Sixteen Residue Questions for a Helical Minibinder

The target is a glycolipid-binding domain-containing protein from Paenibacillus, and the sequence shown may be one domain of it.
Target sequence: MEQTVIWKRLDDTGMEYCTHILGERTEIHGKVIRSLPEEASFVDYRVVCNQDGNTEQVIIQYIQQNKVQTMRLQKDANHRWLRDGIHLPELDGLVDIDIGATPSTNLLPIRRLRLNIGESQQMTAAWVRFPEFDVLPLQQIYTRMGEFEYEYRSLSGYKARLRTDAEGIIRDYEGEWAEVINSGH
Starting binder, the first template: MKASELKKEFIKLVKKVVKIINKPLGEEFDKEFLEFILESFSGFLELPDDLDLDDENVVIKNGVRSYKRKR
Nothing here was measured in a laboratory: the structures and the effects on binding are all computed predictions.

1. Q: Phe41 lies on the binder's second helix. What does Phe41Leu do?
A: Phe41Leu is predicted to be strongly harmful, so the template stays as it is. In the template, Phe41 sits against the target's Tyr17, Lys31, Val32, Ile33 and Phe42. With leucine, the model no longer settles on a trustworthy arrangement, so there are no new contacts to compare. Leucine is still greasy but lacks the aromatic ring, and that loss may be what matters beside Tyr17 and Phe42.

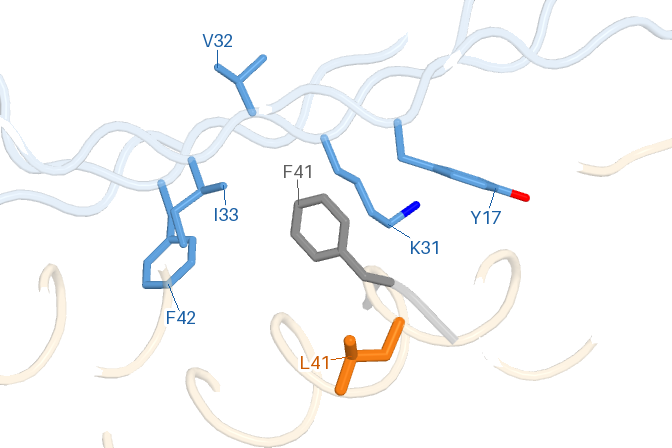
Close-up of Phe41Leu with the old side chain in gray, the new one in orange, and target residues Tyr17, Lys31, Val32, Ile33 and Phe42 in blue. Only one of the repeated predictions is pictured each time, with dashes for its possible hydrogen bonds; the text follows the consensus of the predictions, so the two can differ.

2. Q: Leu47 is in the loop after helix 2. What happens with Leu47Gln?
A: Leu47Gln scores below the template, which is kept. Leu47 only grazes the target's Ile6, and glutamine loses even that. Elsewhere, binder Phe44 lets go of the target's Met15, and binder Ile60 lets go of Ile181. Since Leu47 touches so little of the target, its greasy side chain may matter more within the binder, though the contacts cannot confirm this.

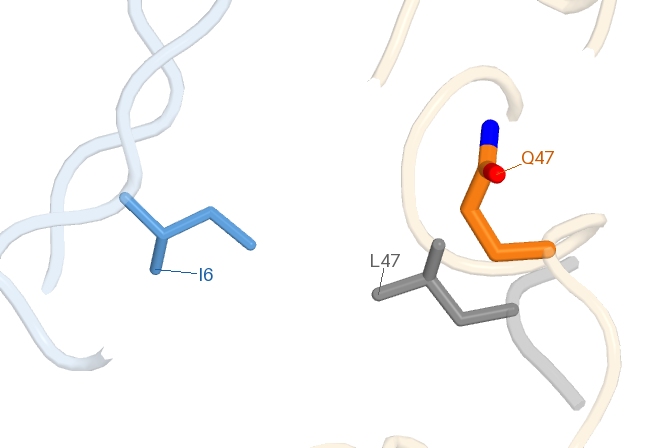
Close-up of Leu47Gln with target residue Ile6.

3. Q: Lys70 is next to last in the chain, in the loop at its end. How does Lys70Leu fare?
A: Lys70Leu is predicted to be harmless, scoring about level with the template, which stays. The lysine has only a slight contact with the target's His185, and the leucine has no lasting one. The modelled pose shifts a little. With so little contact to lose, a small effect is unsurprising.

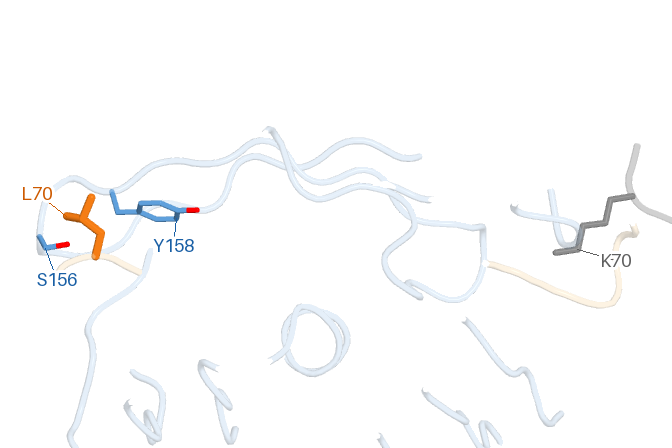
Close-up of Lys70Leu, with the old binder laid onto the new pose, and target residues Ser156 and Tyr158.

4. Q: Phe10 is on the binder's first helix. What does the larger ring of Phe10Trp do?
A: Phe10Trp is predicted to diminish binding, and the template is unchanged. Tryptophan meets the same target residues as phenylalanine did, Met15 and Ile33. The losses are on helix 2: Phe36 leaves the target's Ile63, Ser40 leaves Phe42 and Phe44 leaves Met15. Perhaps the bulkier side chain fits at its neighbors' expense.

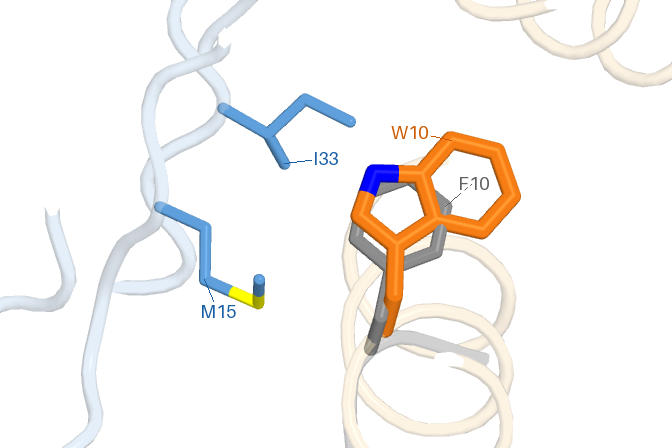
Close-up of Phe10Trp with target residues Met15 and Ile33.

5. Q: Back at position 41 on helix 2, what does the smaller, branched side chain of Phe41Val do?
A: A large predicted loss follows Phe41Val, and the template stays. The phenylalanine's contacts with the target's Tyr17, Lys31, Val32, Ile33 and Phe42 have no reliable replacement, because the modelled complex is again uncertain. Valine, like leucine, is greasy but not aromatic, so both results fit a need for the ring.

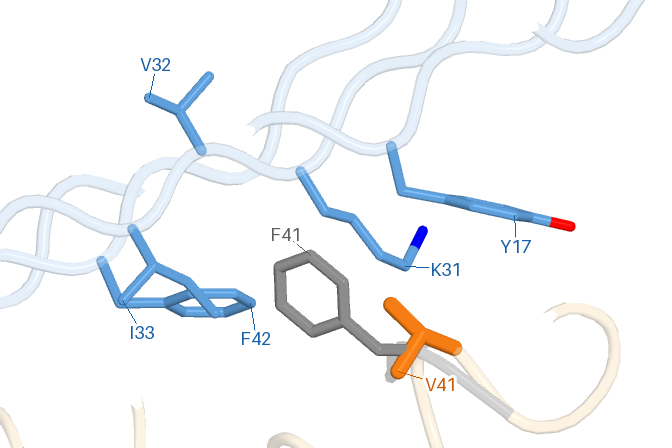
Close-up of Phe41Val with target residues Tyr17, Lys31, Val32, Ile33 and Phe42.

6. Q: Phe44 is also on helix 2, one turn beyond Phe41. What does Phe44Leu do?
A: With Phe44Leu the modelled interaction gets stronger, and the change is carried forward in the template. Phenylalanine touches the target's Ile6, Met15 and Tyr17; leucine keeps Ile6 and Tyr17 but gives up Met15. Fewer contacts do not explain a gain. A smaller greasy side chain may simply suit this spot better.

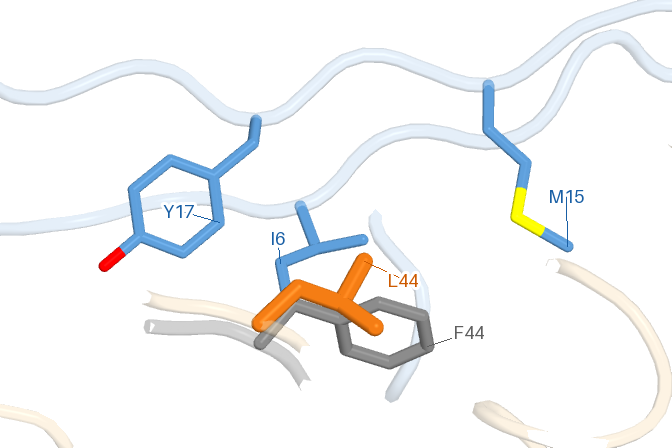
Close-up of Phe44Leu with target residues Ile6, Met15 and Tyr17.

7. Q: Phe36 is near the middle of helix 2. With Leu44 now in the template, what does Phe36Ser do?
A: Phe36Ser is predicted to be harmful, so the template keeps Phe36. The phenylalanine rests on the target's Phe42 and Ile63, while the small, polar serine holds on to nothing there. The pose shifts: binder Val14 gains Ile33 and Phe41 gains Glu16, but Pro24 loses Gln65. The likely cause is the lost greasy surface, which the new contacts do not make up for.

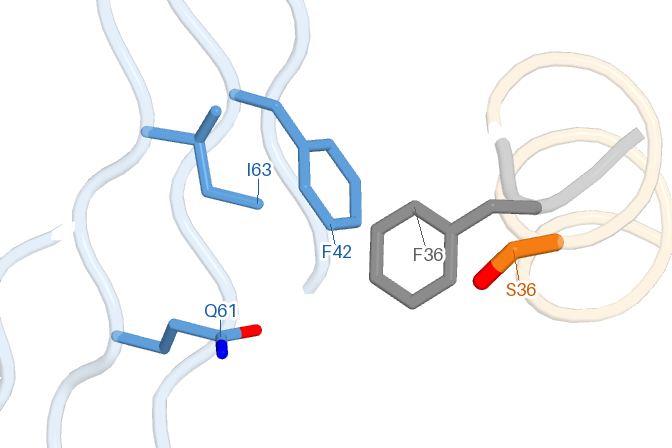
Close-up of Phe36Ser with target residues Phe42, Gln61 and Ile63.

8. Q: Two changes come together: Leu25Lys, near the end of helix 1, and Phe36Tyr on helix 2. What does the pair do?
A: The pair is predicted to boost binding, and both changes join the template. Tyr36 keeps the target's Phe42 and Ile63, adds Asp44, and forms hydrogen bonds to Asp44 and Gln61. Lys25 loses a faint contact with Asn66. The pose also shifts, with binder Leu6 trading Ile6 for Ile181. Tyrosine's added polar group plausibly helps, but this trial cannot separate the two changes.

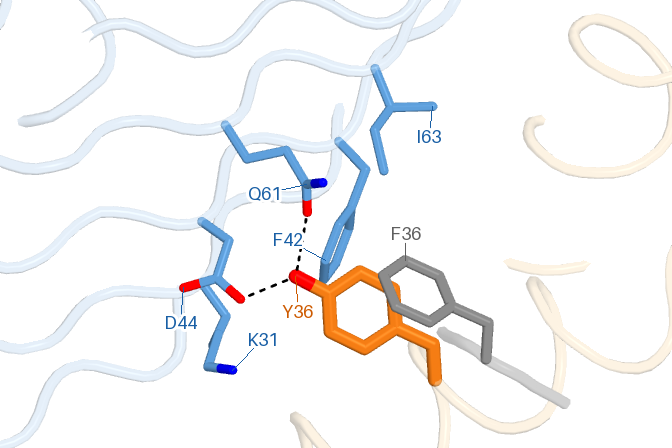
Close-up of Phe36Tyr with target residues Lys31, Phe42, Asp44, Gln61 and Ile63.

9. Q: Leu13Phe on helix 1 is paired with Arg69Lys in the loop near the chain's end. What is the effect?
A: Together they bring a large predicted loss, and the template keeps Leu13 and Arg69. Phe13 still meets the target's Gly14, Met15 and Ile33, swapping Thr13 for Ser35. Arg69 had a salt bridge to Asp98 and a hydrogen bond to Tyr173; Lys69 has neither, despite keeping the positive charge. Tyr36 also loses its packing against Asp44. The lost polar contacts may weigh most, but the changes are not tested apart.

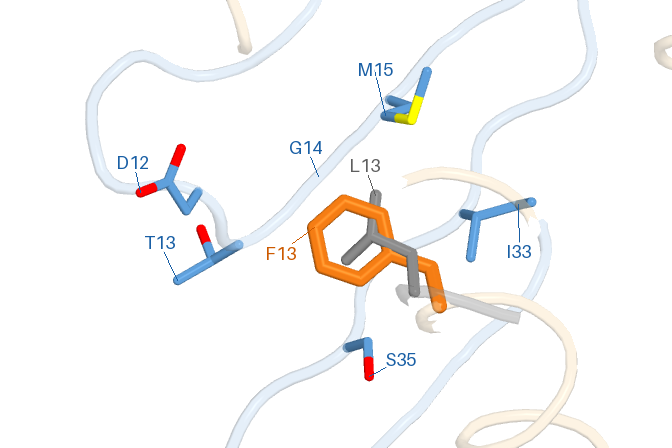
Close-up of Leu13Phe with target residues Asp12, Thr13, Gly14, Met15, Ile33 and Ser35.

10. Q: Position 10 on helix 1 returns. What does Phe10Tyr, which adds a hydroxyl to the ring, do?
A: Phe10Tyr scores below the template, so Phe10 stays. In the current template Phe10 touches the target's Met15; tyrosine touches Met15 and Ile33, and binder Ser40 gains Phe42. These contacts do not explain the loss. One possibility is that a polar hydroxyl is poorly placed among greasy neighbors.

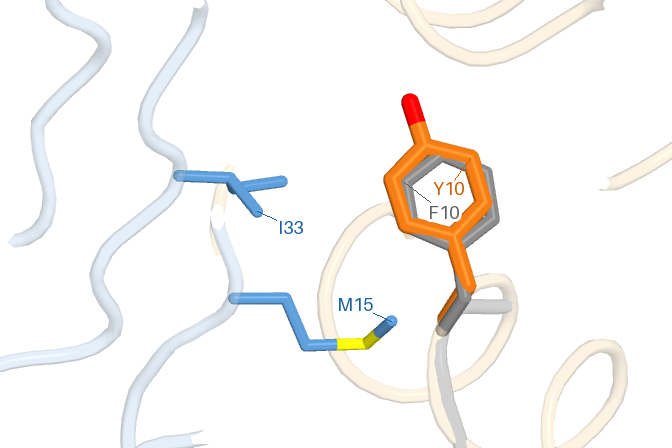
Close-up of Phe10Tyr with target residues Met15 and Ile33.

11. Q: Ile60 is in the long loop after helix 2. Does Ile60Val, a slight trim, matter?
A: Hardly: Ile60Val is predicted to leave binding about the same, and the template stays. A faint contact with the target's Ile181 becomes a faint one with Leu10. Elsewhere, binder Tyr67 gains Arg9 while Val17 loses Ala40. The two side chains are alike in character, and neither is held firmly.

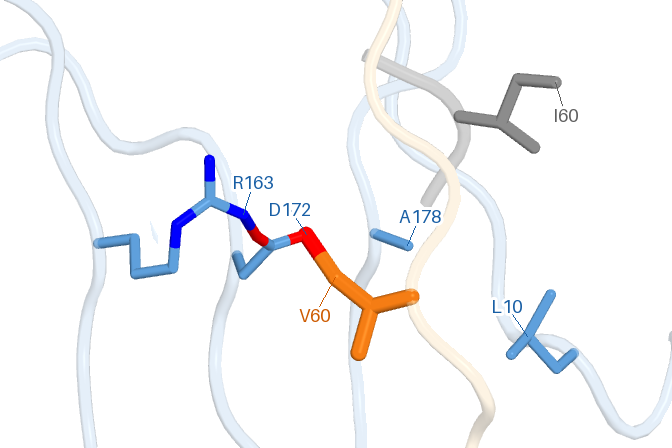
Close-up of Ile60Val, with the old binder laid onto the new pose, and target residues Leu10, Arg163, Asp172 and Ala178.

12. Q: Lys61 is the next residue in that loop. What does Lys61Thr do?
A: Lys61Thr is predicted to be neutral, and the template is kept. Neither lysine nor threonine has a lasting contact with the target, so removing the charge appears to cost nothing here.

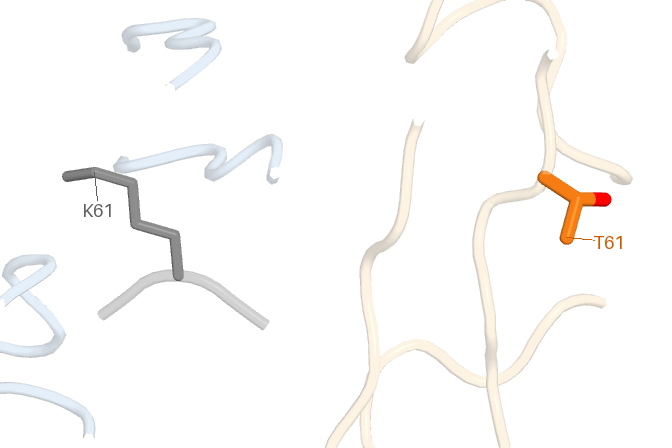
Close-up of Lys61Thr, with the old binder laid onto the new pose and no target residue near enough to be drawn.

13. Q: Ser40Arg on helix 2 is combined with Lys61Thr. How does the pair score?
A: The pair is predicted to weaken binding, and the template keeps Ser40 and Lys61. Ser40 rests on the target's Lys31. Arg40 touches Lys31 and Phe42 and forms a salt bridge with Asp44, but it also sets its positive charge near that of Lys31. Because Lys61Thr alone is neutral, Ser40Arg is the likelier cause, and the repulsion may outweigh the salt bridge.

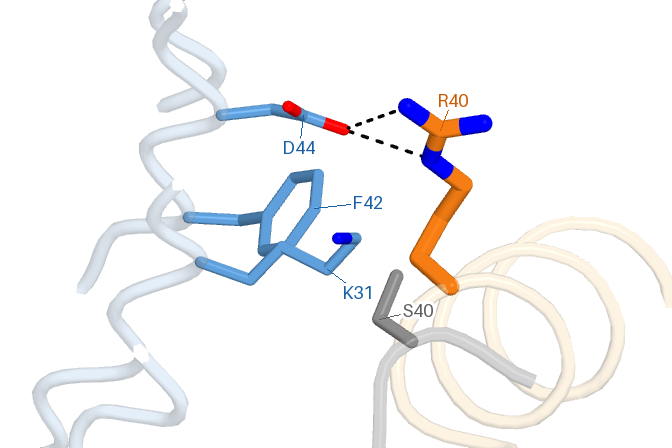
Close-up of Ser40Arg with target residues Lys31, Phe42 and Asp44.

14. Q: Tyr36Phe reverses an earlier change on helix 2, and Lys61Asn comes with it. What follows?
A: A predicted loss follows, and the template keeps Tyr36 and Lys61. Phe36 holds only the target's Phe42, without Asp44, Ile63 or the hydrogen bonds to Asp44 and Gln61. Asn61 gains just faint touches on Gln3 and Thr4. Binder Leu6 and Leu53 both leave Ile181. This agrees with a useful tyrosine at 36, though Lys61Asn is not tested alone.

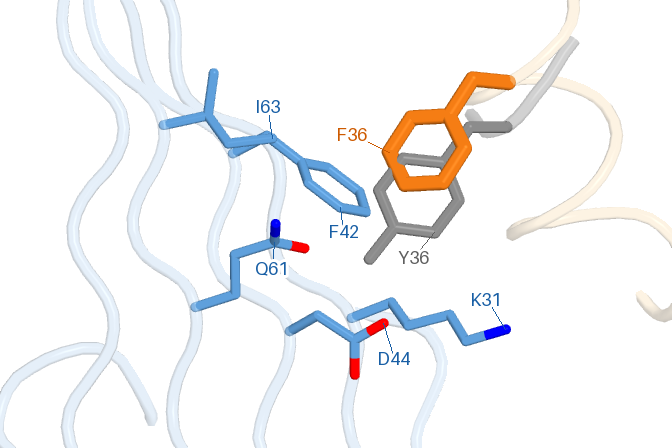
Close-up of Tyr36Phe with target residues Lys31, Phe42, Asp44, Gln61 and Ile63.

15. Q: Position 47, in the loop after helix 2, is tried again. What does Leu47Ser do?
A: Leu47Ser is predicted to be severely harmful, and the template keeps Leu47. In this template, Leu47 has no lasting target contact to lose, yet with serine the modelled complex becomes unreliable. As with glutamine, a polar side chain replaces a greasy one, which may disturb the binder itself; the contacts do not settle it.

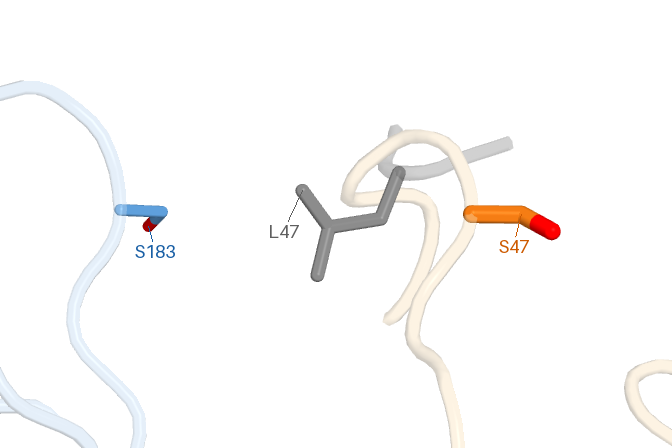
Close-up of Leu47Ser, with the variant laid onto the earlier design's pose, and target residue Ser183.

16. Q: Ile60Phe and Val64Asp are made together in the long loop. What is the result?
A: The pair scores level with the template, which is unchanged. Phe60 reaches the target's Thr4, Ile6, Ile181 and Ser183, where Ile60 only brushed Ile181. Asp64, however, lacks the hydrogen bond that the backbone of Val64 makes to Arg9. Gain and loss may cancel, but the changes are not separated.

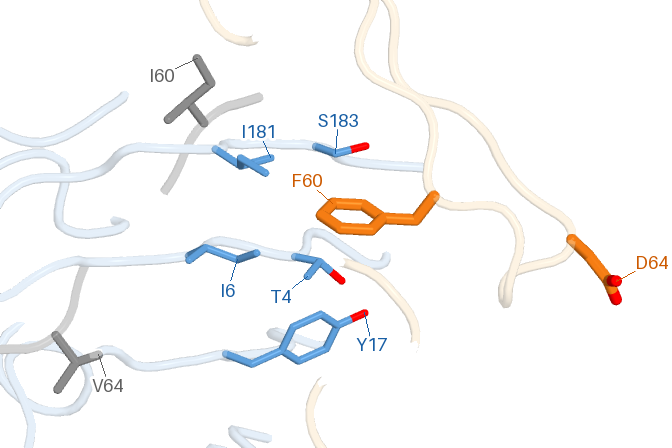
Close-up of Ile60Phe and Val64Asp, with the old binder laid onto the new pose, and target residues Thr4, Ile6, Tyr17, Ile181 and Ser183.

The last template is the overall best. It carries Phe44Leu, Leu25Lys and Phe36Tyr, and is predicted to bind better than the starting design.
Final binder: MKASELKKEFIKLVKKVVKIINKPKGEEFDKEFLEYILESFSGLLELPDDLDLDDENVVIKNGVRSYKRKR

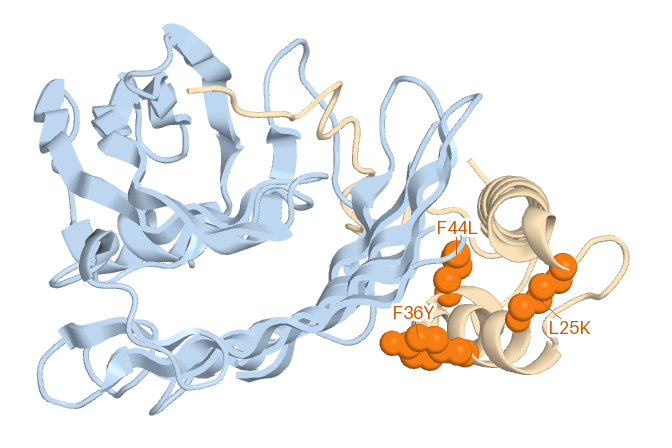
The whole final complex, with the target in pale blue, the binder in pale orange, and the side chains that differ from the start as orange spheres.

What this target wants from a binder

The predictions favor two helices that lay greasy side chains over the target's Met15, Ile33 and Phe42. Position 41 carries much of this and calls for phenylalanine, since leucine and valine both fail badly. Position 10 also favors phenylalanine over tryptophan or tyrosine. Position 44 prefers leucine to phenylalanine, so a bigger ring is not always better.

Position 36 wants an aromatic side chain, probably tyrosine, which can also bond to Asp44 and Gln61; its gain and its reversal each came with a second change. Serine there is unfavorable.

Keep leucine at 47, where both polar replacements do harm, even though it hardly meets the target. Keep Leu13 and Arg69 as well, although which of them matters more is unknown. At position 40, avoid arginine, which brings positive charge close to Lys31. Positions 60, 61 and 70 look tolerant of the single changes tried, so they promise less than the helix faces.